Substitutions in an antibody Fv against a Moraxella PIN domain protein

A tryptophan on a loop just past the end of a helix is the landmark of this site on a PIN domain-containing protein from Moraxella nonliquefaciens. The helix offers leucines, a histidine and a glutamate, while a neighbouring loop adds a lysine. Every structure and outcome here is computed, with each verdict resting on how a predicted interface is rated and none on an experiment.

Target sequence: MYLLDTHIVIWLAQEPQKLNERLKALPLNKSIKVYFSTVNLWEVTIKKALGKADFDIDVKLLYQHLIENWYVQLPVLSRHCLLVQNLPLYHKDPFDKLIIAQTMSENFTLITKDTIISQYPNLKLF

Starting Fv: VH: EVQLVESGGGLVKPGGSLRLSCAASGYSIKEHSIHWVRQAPGKGLEWIGYIFPAFNNIHYNEKFKTRFTISVDKAKNSAYLQMNSLRAEDTAVYYCTRAFYRPTIFGYWGQGTLVTVSS VL: DIQMTQSPSSLSASVGDRVTITCRASEDIYDNLAWYQQKPGKVPKLLIYDASTLQTGVPSRFSGTGSGTDYTLTISSLQPEDVATYFCQQYGPYSATFGQGTKLEIK

This is the structural model for those sequences.
């Protein structure tokens, strides 16, 4: 099972040519679930309001695009939030920390282009 | 209320072309995928393809990919099916549908438009 | 291509009868199955999705069961307004295949 980081979510909608075909084919396998987090949507809302160029996308349409393309929503649960306190301090961004905690808590594989994430022990990466 | 109205059906000779229209009302067409499905007289249903207009995501059933083209006009809140190189086996009622819950679950249907391909 | 085979192709039953219609997929479809009702001269109507989840507004006498390749639509007590052709459909990313239909009539 896979979880997307927020840049991957945005690229799937706006710039899919930046992503390899193996990644884009994952939802086509009915035995696999590829999740996006409610944190992805929240991060876009916050960073768009702050004027961040990478996050200039309509969040409602992004959500609909994810559902229309067979991605499954992963809600934030208390166990995800609590696990954040146990993470090494490689990231300061609270959105990245929570996405990493969700990935570990659910024993998922994270899909990301972030090279700092390779520093986390016991994190499965795509 | 969500409504879909097809038009443009009729009689056409084999090898001919026809463009079907689907006028959507009760929502903005860019918010959801629009699908085309057909039903030959007295037969089952066959999915043709879809478009998600917001990001121009278009996918076809491989059977139709070379002959049929799906498009939208967001200003008219409408979708289109361009059918080329028509054959007798393409005789069917053509529906536009909107997905419900997940793509290719067809929760909203138009009334259909009949296409007859005959010499 | 995933093939969907319905059984029976037609069925005649009395009001109040329990009716079952089966649908078999050519491979595992992981409960990605919908059932539709099409009354004579009308458009298809979604009854059930995810194999067993009843669509809003559908009478509770309709139910869906099954898993893997074998799925069943049940009408627990047939009503006159249930005269229709019923279709199963598998769904997936860029994939939708319908069964050939089951015509249900009242004796």
């Amino acid at each position: 099972m896979y979880l997307l980081d927020t840049h991957i979510v945005i690229w799937l909608a706006q710039e899919p040519q930046k992503l390899n075909e193996r990644l884009k084919a994952l939802p086509l396998n009915k035995s696999i679930k590829v999740y996006f987090s409610t944190v992805n949507l929240w991060e876009v809302t916050i960073k768009k309001a702050l004027g961040k160029a990478d996050f200039d996308i309509d969040v409602k349409l992004l959500y609909q695009h994810l559902i229309e393309n067979w991605y499954v929503q992963l809600p934030v649960l208390s166990r995800h939030c609590l696990l954040v306190q146990n993470l090494p301090l490689y990231h300061k961004d609270p959105f990245d920390k929570l996405i990493i905690a969700q990935t570990m808590s659910e024993n998922f594989t994270l899909i990301t282009k972030d090279t700092i994430i390779s520093q986390y022990p016991n994190l499965k990466l795509f | 209320e969500v409504q879909l109205v097809e038009s443009g059906g009729g009689l056409v000779k084999p090898g001919g072309s026809l463009r079907l229209s689907c006028a959507a009302s009760g929502y903005s067409i860019k918010e959801h995928s629009i699908h085309w499905v057909r039903q030959a007289p007295g037969k089952g249903l066959e999915w043709i393809g879809y478009i998600f207009p917001a990001f121009n995501n278009i996918h076809y059933n491989e059977k139709f990919k070379t002959r049929f083209t799906i498009s939208v006009d967001k200003a008219k809140n409408s979708a289109y099916l361009q059918m080329n190189s028509l054959r007798a086996e393409d005789t069917a009622v053509y529906y536009c549908t909107r997905a419900f819950y997940r793509p290719t679950i067809f929760g909203y249907w138009g009334q259909g438009t009949l296409v007859t391909v005959s010499s | 291509d995933i093939q969907m085979t319905q059984s029976p192709s037609s069925l005649s039953a009395s009001v109040g009868d329990r009716v079952t219609i089966t649908c078999r997929a050519s491979e595992d479809i992981y409960d990605n199955l919908a059932w539709y009702q099409q009354k004579p001269g009308k458009v298809p109507k979604l009854l059930i999705y995810d194999a067993s989840t009843l669509q809003t507004g559908v009478p509770s006498r309709f139910s869906g069961t099954g898993s893997g390749t074998d799925y069943t639509l049940t009408i627990s007590s047939l009503q006159p307004e249930d005269v229709a052709t019923y279709f199963c459909q598998q769904y997936g990313p860029y994939s939708a295949t319908f069964g050939q239909g089951t015509k249900l009539e009242i004796k």

Binder residues carry H: for the heavy chain or L: for the light chain, and unprefixed residues belong to the target. Numbering runs sequentially along each chain and follows no antibody scheme. Each mutant is made from the running best and compared with it.

The first substitution is L:P93S in CDR-L3, where the proline rests against P27, L28 and W70. The mutant underperforms in silico. It cannot be placed on the target with confidence, so its contacts are unknown. Serine probably gives up both a nonpolar surface suited to these neighbours and the ring that stiffens the loop.

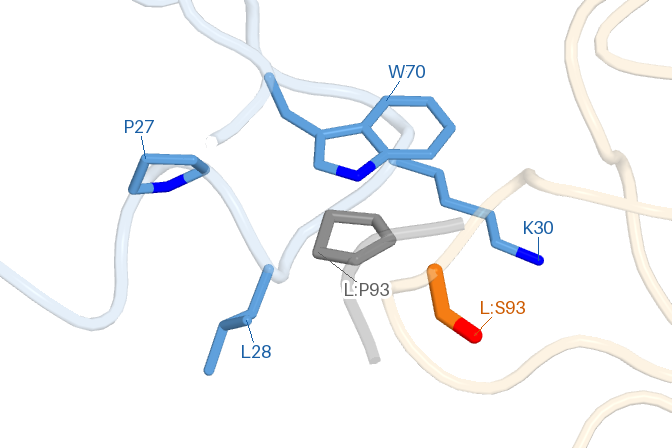
L:P93S overlaid on the earlier pose near P27, L28, K30 and W70, with the old side chain gray, the new one orange and target residues blue. In every panel, a dashed line is a polar contact in that particular model; the description keeps to bonds found in a majority of the models.

H:H32Q changes a CDR-H1 histidine that only grazes E68. Predicted affinity holds steady, and the starting design stays. Glutamine grazes E68 too. Elsewhere, hydrogen bonds from H:N57 to H65 and from L:Q90 to K30 disappear, while L:N32 gains one to the L28 backbone, with no apparent net effect.

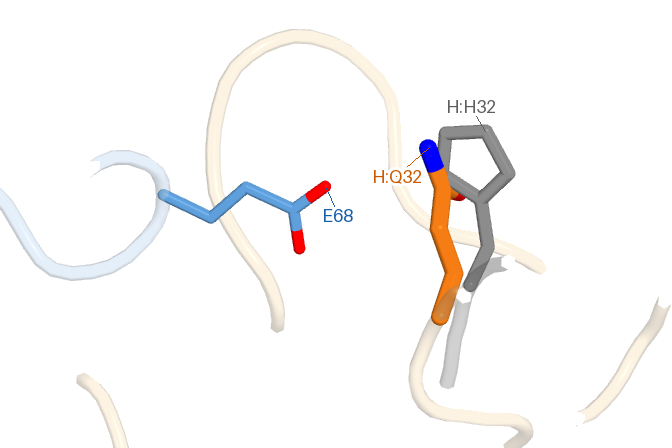
H:H32Q beside E68, with the old binder overlaid on the new pose.

Next door, H:S33N replaces a serine that hydrogen-bonds to E68 through both backbone and side chain. This substitution is expected to enhance affinity, and the mutant becomes the running best. Asparagine keeps those bonds and also reaches the E68 backbone, while H:N57 gains a bond to the L12 backbone. The longer amide side chain plausibly fits the polar end of the helix more fully.

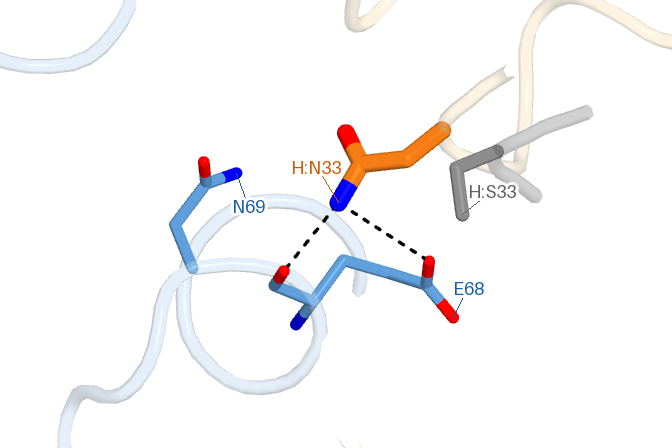
H:S33N with target residues E68 and N69.

H:N33D turns that E68-bonded amide into a carboxylate. The mutant performs about equally in silico and is not adopted. Aspartate has no lasting target contact, as might be expected of an acid near a glutamate, and the bonds from H:H32 to E68 and from H:Y50 to N69 go as well. New packing appears on P16 and L28, but the contacts do not really explain the tie, which cautions against treating the bonds at H:33 as essential.

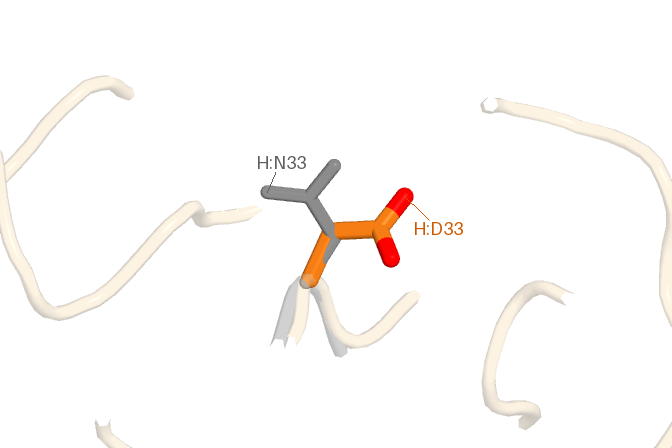
H:N33D with the old binder overlaid on the new pose and no target residue near enough to draw.

In CDR-H2, H:A54L enlarges an alanine that sits against L61. Predicted affinity decreases sharply. No reliable pose emerges. Although leucine suits L61 chemically, there may be room for little more than a methyl group.

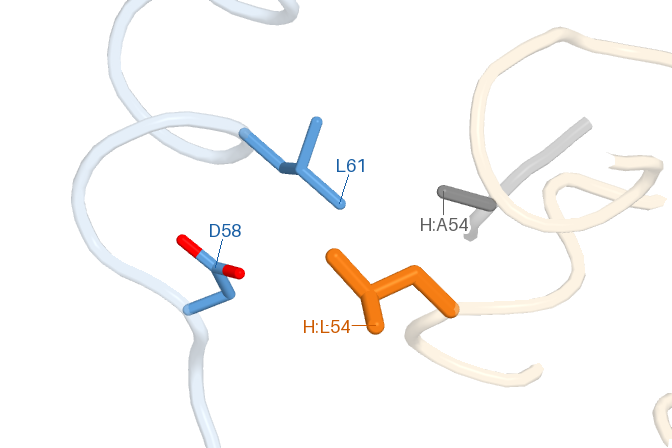
H:A54L with target residues D58 and L61.

L:N32I alters a CDR-L1 asparagine lying against W70. The change is expected to reduce affinity greatly, and it leaves the binding mode uncertain. Isoleucine branches close to the backbone and has no side-chain hydrogen bonding, so either its shape or its lack of polarity could be responsible.

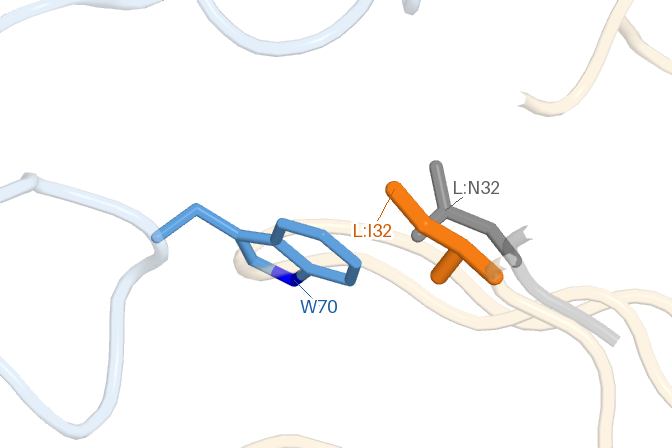
L:N32I overlaid on the earlier pose beside W70.

H:F55Y adds a hydroxyl to the CDR-H2 phenylalanine that nestles among A13, Q14, I57, L61, L62 and H65. This mutant underperforms badly in silico, with no dependable placement. The pocket is largely nonpolar, and a hydroxyl would probably crowd it or be buried without a partner.

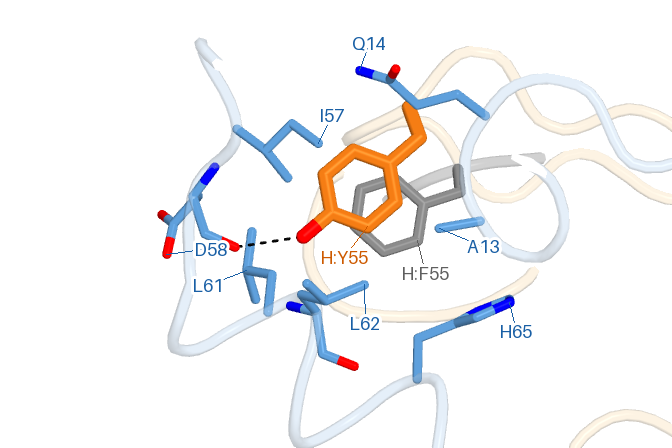
H:F55Y amid A13, Q14, I57, D58, L61, L62 and H65.

H:F55D exchanges the same pocket-filling ring for a short acid. Predicted affinity again decreases steeply, and the pose is unresolved. Aspartate would leave most of the space empty and bring a charge among aliphatic side chains, both likely to be costly.

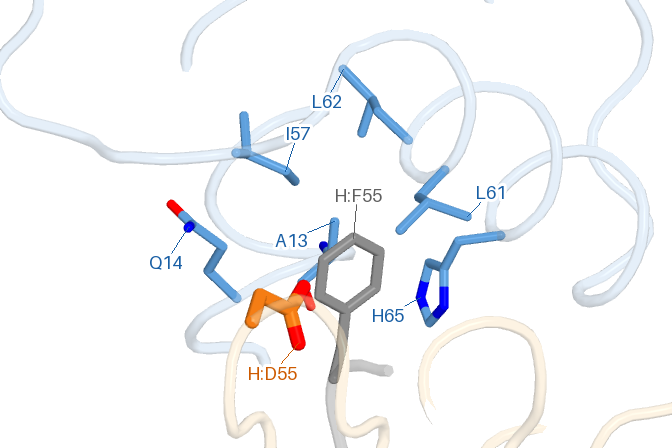
H:F55D amid A13, Q14, I57, L61, L62 and H65.

L:G92D gives a side chain to a CDR-L3 glycine whose backbone hydrogen-bonds to W70. Predicted affinity is essentially unchanged, so glycine stays. The aspartate leans on L28 and L:N32 now bonds to W70, while the heavy chain loses bonds to E68 and N69. These gains and losses may cancel.

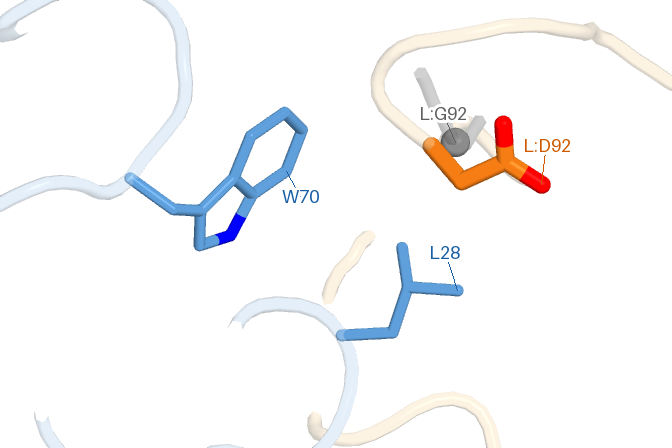
L:G92D near L28 and W70, with the old binder overlaid on the new pose.

L:Y94V shortens a tyrosine that lies against P27 and L28 and hydrogen-bonds to Y71. The mutant is on a par with the running best in silico and is set aside. Valine makes no consistent contact with the target, though H:N57 picks up P16 and L:Y30 picks up L28. The tyrosine's contacts seem dispensable or readily offset.

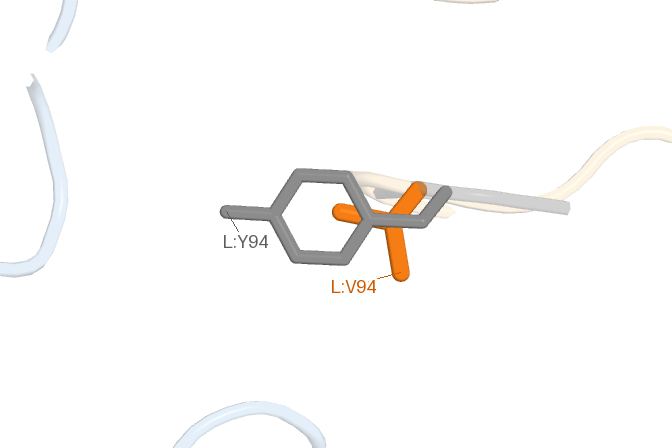
L:Y94V with the old binder overlaid on the new pose and no target residue within drawing range.

L:Y91H replaces another CDR-L3 tyrosine, which touches W70 and bonds to K30 through its backbone. The substitution is expected to reduce affinity. Its pose is too uncertain to read, but a smaller, more polar ring may be a poorer partner for the indole of W70.

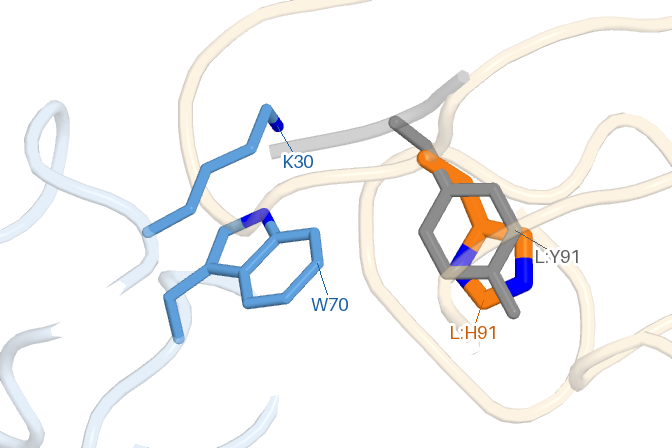
L:Y91H overlaid on the earlier pose near K30 and W70.

H:F55L puts an aliphatic side chain in place of the phenylalanine in the pocket bounded by A13, I57, L61, L62 and H65. Predicted affinity decreases markedly, and no trustworthy pose is found. Taken with tyrosine and aspartate, this suggests that hydrophobicity alone is insufficient and that the pocket selects for the size and flat shape of a plain phenyl ring.

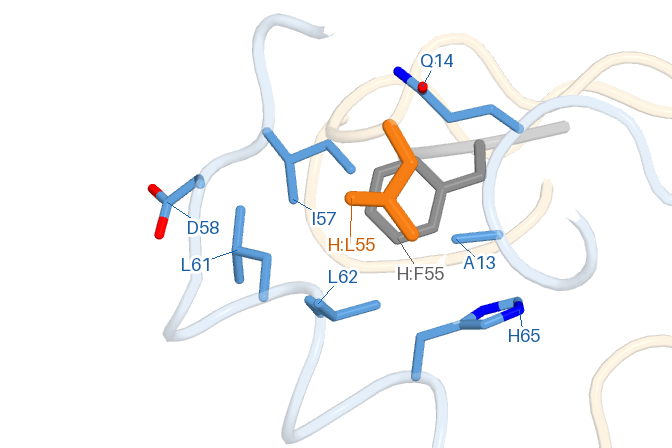
H:F55L amid A13, Q14, I57, D58, L61, L62 and H65.

In CDR-H3, H:P103N replaces a proline that lies against E68, N69 and W70. The mutant outperforms the running best by a wide margin in silico and takes its place. Asparagine still touches E68, and its backbone now hydrogen-bonds to the E68 backbone and to W70. H:N33 also gains a bond to N69, although H:H32 loses its bond to E68. Proline has no backbone NH to donate, so freeing that group next to the helix end probably explains much of the gain. Whether the asparagine side chain itself is needed is untested.

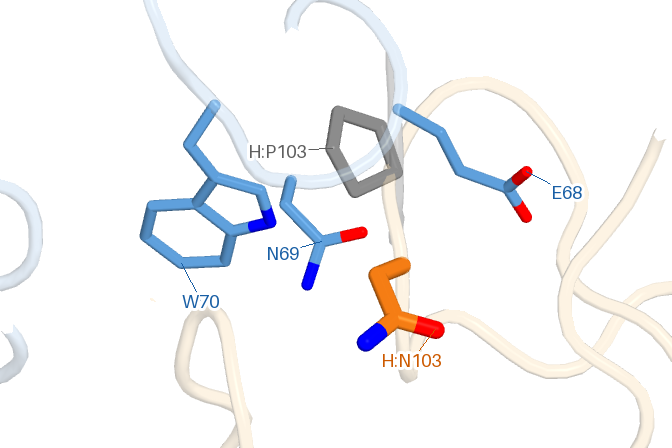
H:P103N with target residues E68, N69 and W70.

H:A54F places an aromatic ring where alanine meets L61. A large decrease in predicted affinity follows. The ring reaches D58 as well as L61, and H:N103 gains a bond to N69, but H:N33 and H:Y50 lose theirs to N69, and the H:N33 backbone bond to E68 also goes. The extra bulk seems to shift the heavy chain out of register along the helix.

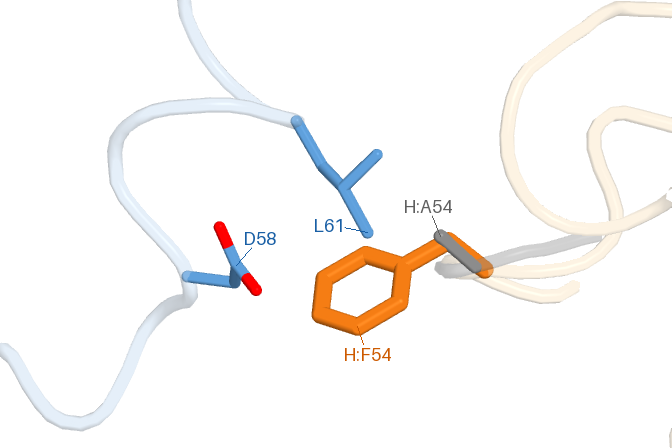
H:A54F with target residues D58 and L61.

L:Y91I swaps the tyrosine resting on W70 for a branched aliphatic residue. Predicted affinity increases, making this the running best. Isoleucine keeps the W70 contact. The only new neighbour pairing puts H:R102 near the like-charged K30, which should not help, so the contacts leave the gain unexplained. Read alongside histidine, the result suggests that this position favors a nonpolar side chain and does not need a ring.

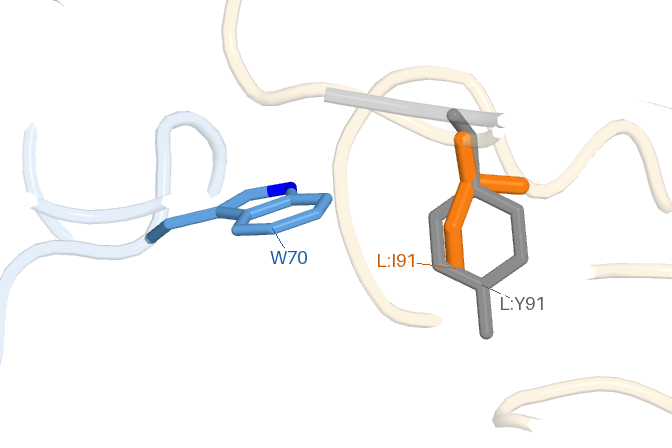
L:Y91I beside W70.

H:A54W installs a tryptophan in place of the alanine against L61. The mutant underperforms severely in silico. The indole touches D58 and L61, while the bonds to N69 from H:Y50 and the L:P93 backbone vanish. As with leucine and phenylalanine, excess size is the likely cause, and extra local contact does not make up for it.

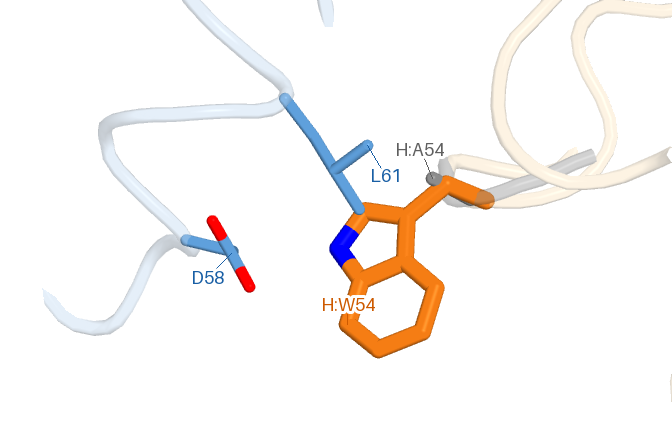
H:A54W with target residues D58 and L61.

The best design overall carries H:S33N, H:P103N and L:Y91I. It far outperforms the start in silico, and its interface is predicted with confidence.

Final Fv: VH: EVQLVESGGGLVKPGGSLRLSCAASGYSIKEHNIHWVRQAPGKGLEWIGYIFPAFNNIHYNEKFKTRFTISVDKAKNSAYLQMNSLRAEDTAVYYCTRAFYRNTIFGYWGQGTLVTVSS VL: DIQMTQSPSSLSASVGDRVTITCRASEDIYDNLAWYQQKPGKVPKLLIYDASTLQTGVPSRFSGTGSGTDYTLTISSLQPEDVATYFCQQIGPYSATFGQGTKLEIK

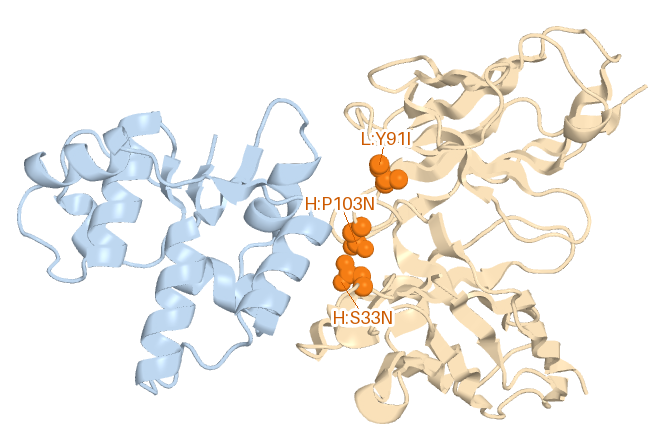
The whole final complex, with the target pale blue, the binder pale orange and the side chains that differ from the start as orange spheres.

The predictions favor a binder that engages the nonpolar pocket, the end of the helix and W70 together. For the pocket of A13, I57, L61, L62 and H65, they favor phenylalanine at H:55, with a small alanine at H:54 against L61. At E68 and N69 they favor neutral hydrogen-bonding groups, above all an available backbone NH at H:103, supported by asparagine at H:33, although aspartate there fares about as well. Around W70 and L28 they favor nonpolar isoleucine at L:91, proline at L:93 and the existing asparagine at L:32. In the final model, L:D50 also forms a salt bridge with K30, though no mutant tests it.

H:32, L:92 and L:94 each tolerate the one substitution tried. The changes to avoid, by these predictions, are bulk at H:54, a hydroxyl, charge or aliphatic replacement at H:55, isoleucine at L:32, and polar replacements at L:91 or L:93.